Binder mutations against a bacterial enoyl-CoA hydratase

Target, enoyl-CoA hydratase: MIPGGFCMKTYHCIEVTTEDHVAVVALNRTKALNALNYELATEMTEVFHALSQDDNVWVVILKSNARIFSAGLDLKDALERGLVGSPKNMLQVPVHDKNIFECCHAIEECSKPVIAAVHGICVGAGLDMIASCDLRLCTQDATFSLREARIGIVADMGVLQRLPHIIGQAFTRQMAYTGRFFSAAEVERMGLVNMMYPDETAMMEGANKLAGEIKESAPLAVQNTKEVLNYSRYATVRDGIALAVHKNMLLLSTDDCREAMTAFAEKRPPRFTGA

Starting minibinder, the first reference: MKKVLKALKKAQDNSENKKAFKLIVDHFEEMVEEGDTAKEVLDALDDTKGVIGELISEDDLKAVYKEFGKAIKEEE

Predicted starting complex, target first:
Amino acid sequence: MIPGGFCMKTYHCIEVTTEDHVAVVALNRTKALNALNYELATEMTEVFHALSQDDNVWVVILKSNARIFSAGLDLKDALERGLVGSPKNMLQVPVHDKNIFECCHAIEECSKPVIAAVHGICVGAGLDMIASCDLRLCTQDATFSLREARIGIVADMGVLQRLPHIIGQAFTRQMAYTGRFFSAAEVERMGLVNMMYPDETAMMEGANKLAGEIKESAPLAVQNTKEVLNYSRYATVRDGIALAVHKNMLLLSTDDCREAMTAFAEKRPPRFTGA
Amino acid sequence: MKKVLKALKKAQDNSENKKAFKLIVDHFEEMVEEGDTAKEVLDALDDTKGVIGELISEDDLKAVYKEFGKAIKEEE
Repeated sequence: MIPGGFCMKTYHCIEVTTEDHVAVVALNRTKALNALNYELATEMTEVFHALSQDDNVWVVILKSNARIFSAGLDLKDALERGLVGSPKNMLQVPVHDKNIFECCHAIEECSKPVIAAVHGICVGAGLDMIASCDLRLCTQDATFSLREARIGIVADMGVLQRLPHIIGQAFTRQMAYTGRFFSAAEVERMGLVNMMYPDETAMMEGANKLAGEIKESAPLAVQNTKEVLNYSRYATVRDGIALAVHKNMLLLSTDDCREAMTAFAEKRPPRFTGA
Repeated sequence: MKKVLKALKKAQDNSENKKAFKLIVDHFEEMVEEGDTAKEVLDALDDTKGVIGELISEDDLKAVYKEFGKAIKEEE
């Protein structure tokens, strides 16, 4: 048995399927419209850590099995866990609930590109989750909101740090300060989503097509490109290039790099294995 | 549960974001059609209260909770 290459795990709040190197992670807390509670956040952290280490997975699609993408933070869960009501409890939140904040880090730091496929409503923590993804697709009737200021708090799961790199400071500030709902057409113009689709069926076909396009590249090269891109958001150009050069010192000796050169010489598409 | 769904649909009509809230009303209606109890639907509403409170007025939400209270008593 080869550990790491074959891992079976059952989740309560998500469904995970893998086919042809594409993992689909479906938010499955459907009765609660995927409101983010401790269990869902913990399972999201666990699954993205596992997928990051799974050599059979080259691309991840994040979707919802509910009528909406996510209702945001589960306020009932937050109250029951003591996140409101006393200064002591509020000061101890990071110590007691590390996985609430960690799930977005796990998505961003996953070695695989992650495509968010958004239908219906995506608010608060839901927007944090998709801002942590690499690519975003939506249905034309999807709506988005950065709601935290409307309830008197500051978004603290990473959207204020991640979103400006996607849609710029101006649109980030407009979403964050107003808290209003933005349409799919509005967020497409801002650059939040790569493509808008007429319905969920068309969007999932588009997500699978995009995943297929990504799989036409060598998986180790794609995964190391994601790391360089993430690093380079905050690095100098010279330091970002130095990291890319260091990655190539190893990538040039991979089986897939040799396959790409051989396939080019033979005038055929390459057949990558992820080695 | 008919009166709960009626209160939800009234809240939808009053909402500044009718289309978004319709998705939530449809969800609760589906739960009722699948046989979920009034308490189970109320639990789901409580889990999603953050987004619901941003889509409908406090008065309409209060009316919805009042009808849940009646429905739960009828099911006891």

All structures and binding effects described here are predicted by computation, and none has been measured.

1. What happens when the binder takes H27Y in helix 2 and D46W/L55W in helix 3? Result: The variant is predicted to impair binding severely. In the reference, His27 hydrogen-bonds to the backbone of the target's Lys31 and rests against Lys31 and Leu33. The binder's Leu55 meets target Phe181, while its Asp46 only grazes target Lys76. With the larger aromatic residues, no reliable bound arrangement emerges. Crowding is plausible, but it cannot be traced to any one mutation.

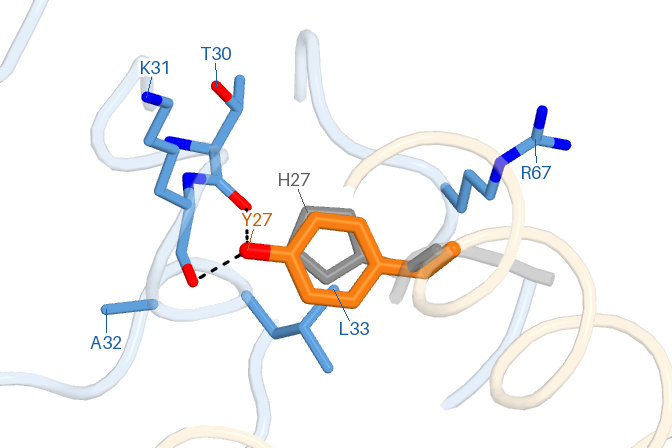
H27Y beside target Thr30, Lys31, Ala32, Leu33 and Arg67, with the old side chain gray, the new one orange and target residues blue. Each close-up shows one of several predicted models, with close polar atoms joined by dashes; the discussion ignores those that don't recur across predictions.

2. How does V51L, in helix 3, compare with the reference? Result: It outperforms in silico and becomes the new reference. Val51 touches the target's Ala71 and Val123. Leucine keeps these contacts and extends to Ile121 and Phe181, and the binder's Leu23 also gains contact with target Ile121. The longer side chain probably fills this hydrophobic patch more completely, and leucine generally suits a helix better than valine does.

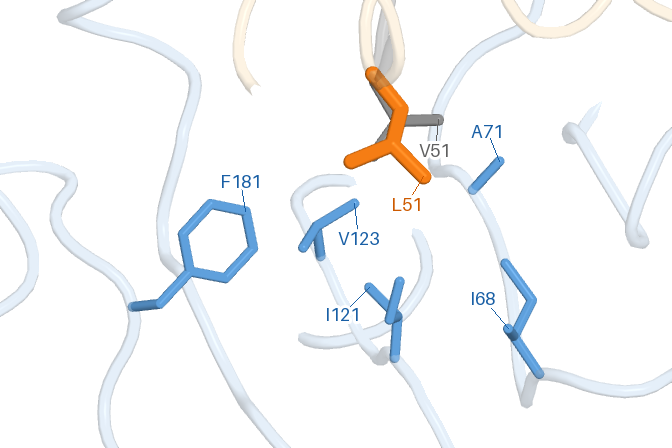
V51L with target Ile68, Ala71, Ile121, Val123 and Phe181.

3. What is the effect of A44D/T48V/L55V, all in helix 3? Result: Predicted binding is greatly impaired. Asp44 lies closer against the target's Lys31 than alanine did, though without forming a salt bridge. Val48 keeps threonine's neighbors, target Ala32, Leu33 and Ala71. Val55 still reaches target Phe181, but the binder's Leu51 no longer does, and a new backbone hydrogen bond from its Glu54 to target Arg147 does not rescue the variant. These modest shifts hardly explain so large a loss.

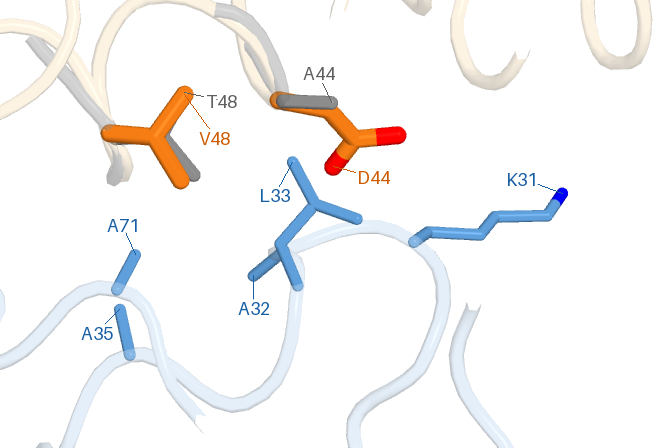
T48V and A44D with target Lys31, Ala32, Leu33, Ala35 and Ala71.

4. How does the binder fare with D26L/H27P in helix 2? Result: It underperforms badly in silico. The modelled complex is too uncertain to assign new contacts. In the reference, Asp26 lies against the target's Arg67 and His27 bonds to the backbone of target Lys31. Proline cannot make that bond and tends to disrupt helices, while leucine removes a negative charge beside an arginine. Either could contribute.

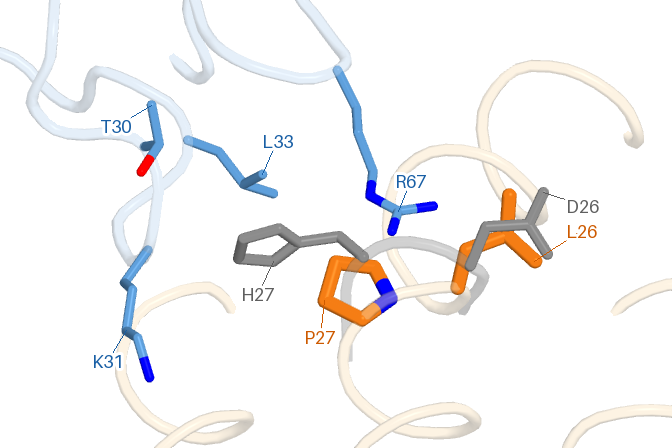
H27P and D26L with target Thr30, Lys31, Leu33 and Arg67.

5. What follows from M31Q in helix 2 together with D36Y in the loop after it? Result: The pair is predicted to impair binding sharply. Both positions face the target's Lys31. Gln31 makes only glancing contact where methionine sat firmly, and Tyr36 replaces the aspartate's salt bridge with a hydrogen bond and side-chain packing. The binder's Leu23 also loses target Ile121, and its Ile24 loses target Leu33, although its Asp47 gains a salt bridge to target Lys76. A weaker hold on Lys31 may let helix 2 shift.

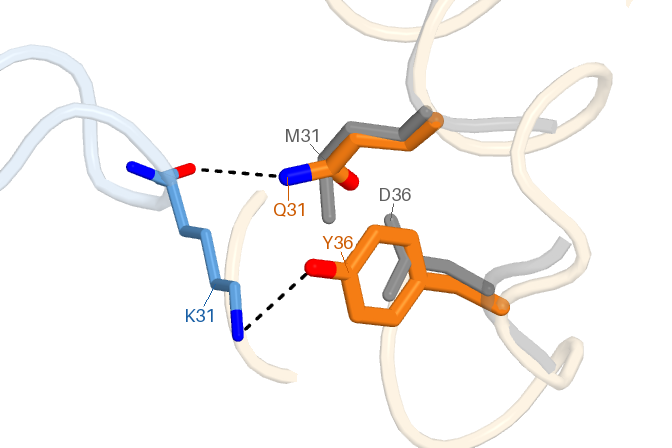
D36Y and M31Q with target Lys31.

6. What does D26I in helix 2, combined with D43W in helix 3, do? Result: This variant underperforms the reference in silico. Ile26 touches the target's Arg67 as aspartate did, and the binder's Leu23 now touches it too. Trp43, like the aspartate it replaces, only skims target Lys76. The contacts reveal little, but both mutations remove a negative charge near a positive target residue, so poorer charge matching is a reasonable guess.

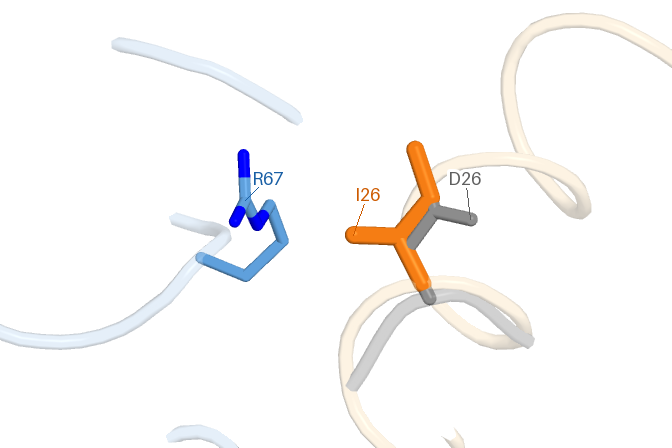
D26I with target Arg67.

7. What is predicted for D36P in the loop with L51Y in helix 3? Result: Binding is predicted to be heavily impaired. Pro36 gives up the salt bridge to the target's Lys31 and finds no lasting partner. Tyr51 keeps target Val123 but leaves Ala71, Ile121 and Phe181 for a more polar area around Gly72, Leu73, Gly124, Arg147, Glu148 and Ile151. The binder's Leu23 loses target Ile121 as well. The tyrosine hydroxyl may be ill suited to leucine's hydrophobic site, though the missing salt bridge could equally be responsible.

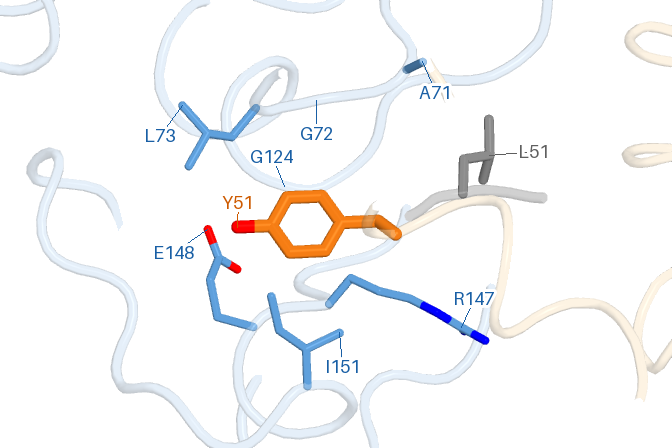
L51Y with target Ala71, Gly72, Leu73, Gly124, Arg147, Glu148 and Ile151.

8. How does L55V in helix 3 perform on its own? Result: It is predicted to impair binding. Valine still touches the target's Phe181, but the binder's Leu51 loses that ring. The binder's Glu54 also shifts, trading its packing against target Arg147 for a backbone hydrogen bond and contact with target Ile151. The shorter side chain seems to support the cluster around Phe181 less well. The loss is smaller than in variant 3, suggesting that A44D, T48V or both added to the damage there.

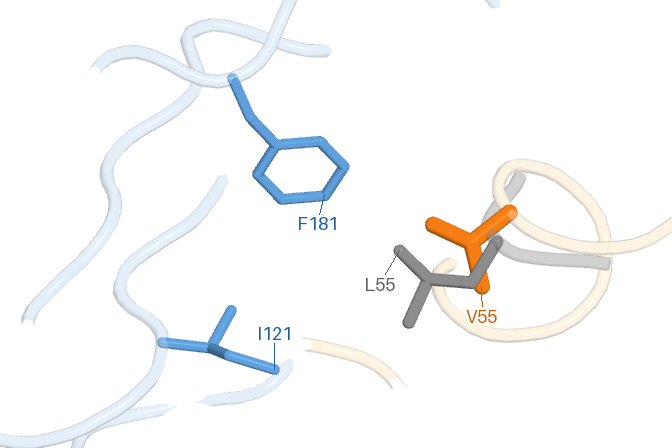
L55V with target Ile121 and Phe181.

9. Where does L23P in helix 2, paired with L51F in helix 3, leave the design? Result: It performs about level in silico, and the reference is kept. Phe51 meets the same hydrophobic target residues as leucine. Pro23 retains target Ile68 and Ile121 while exchanging Gly120 for Arg67. Smaller shifts go both ways: the binder's Ala20 moves from target Ile121 to Phe181, for example, and its Thr48 loses target Ala71. The site at position 51 appears to have room for a nonpolar ring, although a gain from one mutation could be masking a loss from the other.

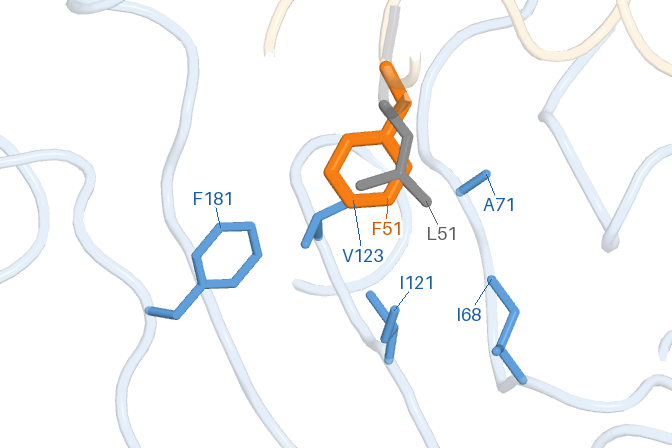
L51F with target Ile68, Ala71, Ile121, Val123 and Phe181.

10. What comes of A20Q in helix 2 with E54M in helix 3? Result: The variant is predicted to improve binding, and both mutations enter the reference. Gln20 keeps alanine's contact with the target's Ile121 and also reaches Phe181. Met54 gives up the salt bridge to target Arg147, but lies along that residue, makes a backbone hydrogen bond to it and touches target Ile151. The binder's Leu23 gains target Arg67, while its Leu51 loses target Val123 and Phe181. The added reach and nonpolar packing may outweigh these losses, though neither mutation can be credited alone.

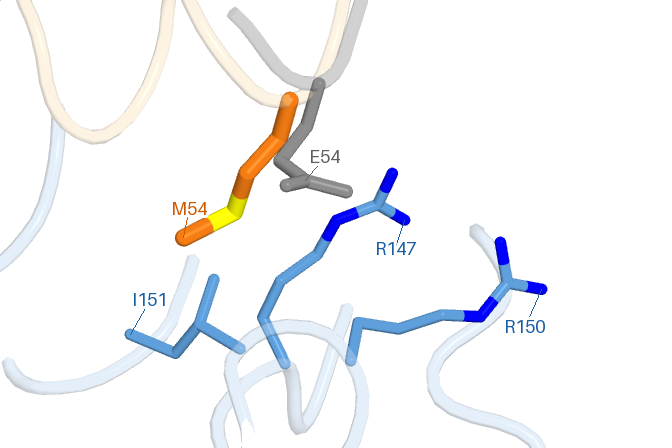
E54M with target Arg147, Arg150 and Ile151.

11. How does L23V/H27E in helix 2 affect the design? Result: It underperforms by a wide margin in silico. Val23 keeps the target's Arg67 and Ile68 but falls short of Gly120 and Ile121. Glu27 stays against target Leu33 and forms a salt bridge with Arg67, leaving Lys31 and its backbone hydrogen bond behind. The new charge pair apparently cannot make up for the lost bond and reduced packing.

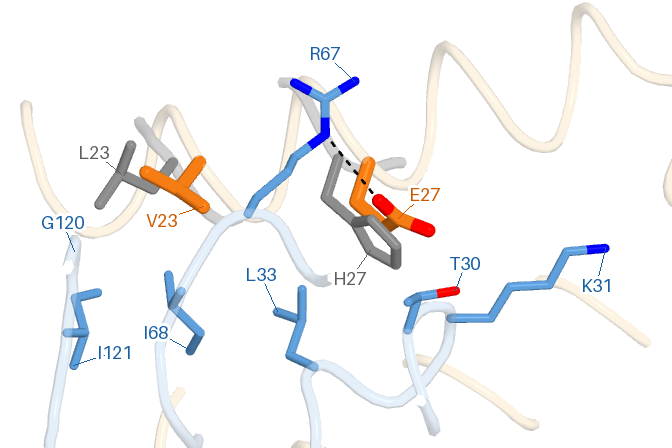
H27E and L23V with target Thr30, Lys31, Leu33, Arg67, Ile68, Gly120 and Ile121.

12. What happens with D36S in the loop and A44F/D47Y in helix 3? Result: A large impairment of binding is predicted. Ser36 has no steady partner in place of the salt bridge to the target's Lys31, and Phe44 settles against target Leu33. Tyr47 touches target Ala32 and Lys76 but lacks aspartate's salt bridges to Arg29 and Lys76. The binder's Asp43 picks up the bridge to Lys76, while its Asn17 and Gln20 lose target Phe181. Every replacement of Asp36 so far accompanies a large loss, which points to its salt bridge, though other mutations are always present.

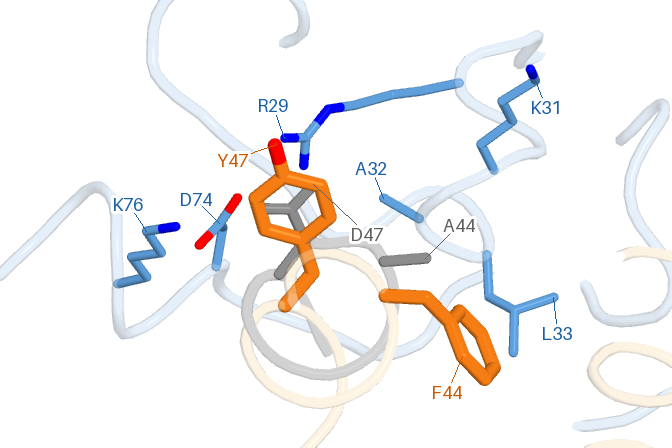
D47Y and A44F with target Arg29, Lys31, Ala32, Leu33, Asp74 and Lys76.

13. How does N17H, in the loop before helix 2, fare with L45F/D47S in helix 3? Result: The combination outperforms in silico and becomes the reference. His17 touches the target's Phe181 as asparagine did, and position 45 has no steady target contact before or after. The clearest change is at position 47. Aspartate bridged to target Arg29 and Lys76 but sat near the like charge of Asp74, whereas serine hydrogen-bonds to Asp74. The binder's Asp43 takes over the bridge to Lys76, while its Gln20 and Leu23 lose target Phe181 and Arg67, respectively. Replacing repulsion with a hydrogen bond is a likely, though not isolated, source of the gain.

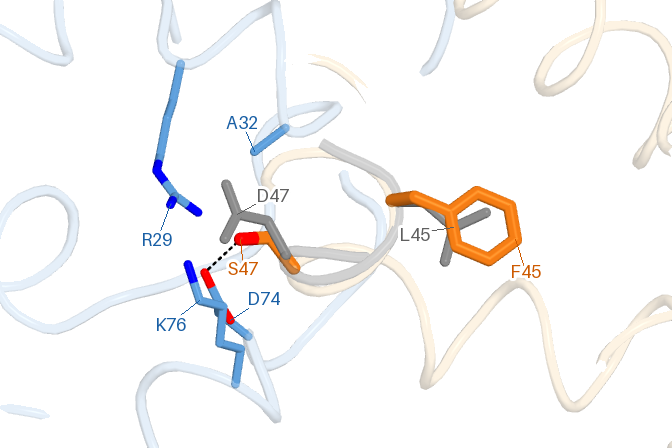
D47S and L45F with target Arg29, Ala32, Asp74 and Lys76.

14. What does H17Y do in that same loop? Result: Predicted binding is essentially unchanged, so His17 stays. Tyrosine rests against the target's Phe181 just as histidine does. The larger ring finds no new partner, which suggests that this position is tolerant.

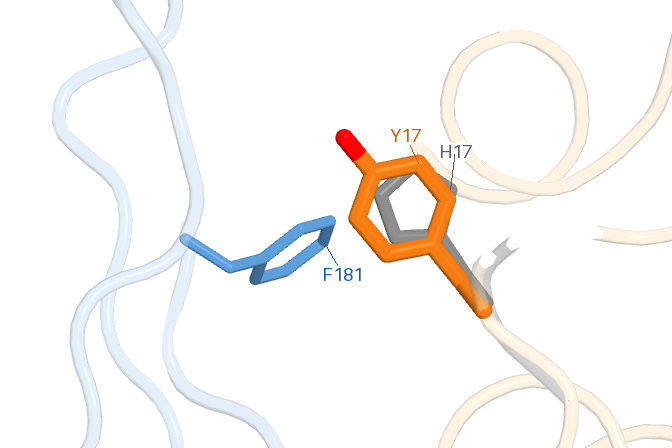
H17Y with target Phe181.

15. What is the outcome of H17K/H27N/T48I, spread over the loop, helix 2 and helix 3? Result: The variant roughly matches the reference in silico and is not adopted. Lys17 still touches the target's Phe181. Asn27 packs less against target Lys31 but preserves the hydrogen bond to its backbone and the contact with Leu33. Ile48 keeps target Leu33 and Ala71 while losing Ala32, and the binder's Leu51 regains target Phe181. Asparagine seems able to stand in for histidine because it makes the same hydrogen bond.

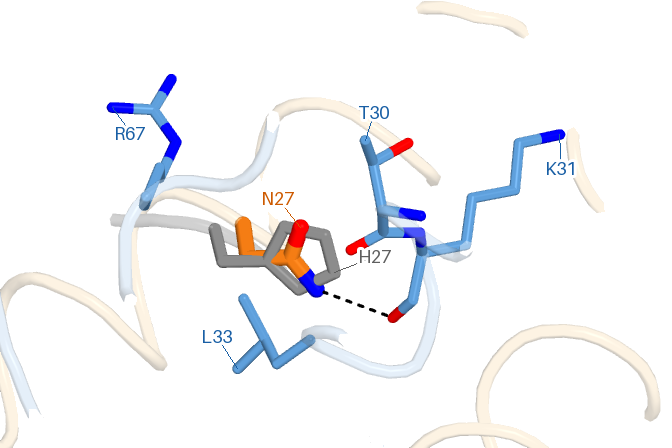
H27N with target Thr30, Lys31, Leu33 and Arg67.

16. How does H27R in helix 2 perform with S47D in helix 3? Result: Together they are predicted to impair binding greatly. Arg27 still lies against the target's Lys31 and Leu33, but its hydrogen bond goes to the backbone of Thr30 instead. Asp47 recovers the salt bridge to target Arg29 and contact with Ala32, yet again places a negative charge near Asp74 where serine made a hydrogen bond. This fits the reading of variant 13, although the displaced bond and a new positive charge beside target Lys31 may also cost something.

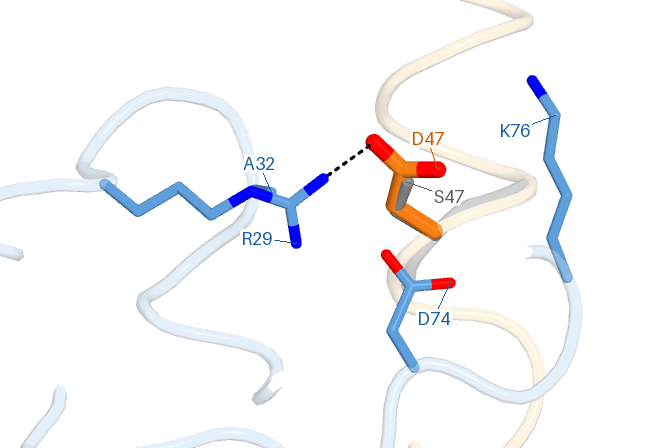
S47D with target Arg29, Ala32, Asp74 and Lys76.

The best design overall is variant 13. It carries N17H/A20Q/L45F/D47S/V51L/E54M relative to the start, far outperforms it in silico and has a confidently predicted interface.

Final sequence: MKKVLKALKKAQDNSEHKKQFKLIVDHFEEMVEEGDTAKEVLDAFDSTKGLIGMLISEDDLKAVYKEFGKAIKEEE

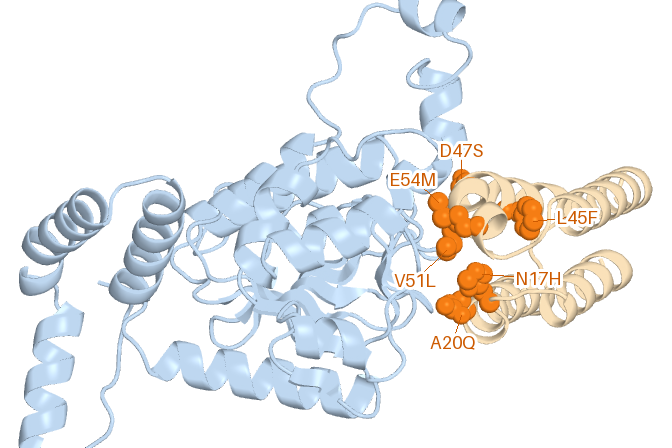
The whole final complex, with the target pale blue, the binder pale orange and side chains that differ from the start as orange spheres.

The predictions favor a binder that covers the target's hydrophobic surface with helices 2 and 3. Leucine at binder position 51 suits target Ala71, Ile121 and Val123, and phenylalanine appears tolerated. Leucine is preferred to valine at 55, against target Phe181. The binder's Leu23 covers target Ile68 and Ile121, and its Thr48 covers target Ala32, Leu33 and Ala71. Glutamine at 20, by target Ile121 and Thr143, and methionine at 54, along target Arg147, are favored as a pair. Position 17 accepts varied side chains.

Around this core, the predictions favor well-placed polar groups. Binder position 27 does best with histidine or asparagine bonding to the backbone of target Lys31, and position 47 with a small neutral donor such as serine facing target Asp74. The best design also keeps Met31 and Asp36 against target Lys31, Asp26 and Glu30 by target Arg67, and Asp43 by target Lys76.

The changes to avoid, judged mostly from combined mutations, are removing Asp36, losing the bond from position 27 to the Lys31 backbone, returning a negative charge to 47, putting tyrosine at 51 and shortening Leu55. Swapping the binder's interface aspartates for bulky hydrophobic residues is also disfavored in every predicted case.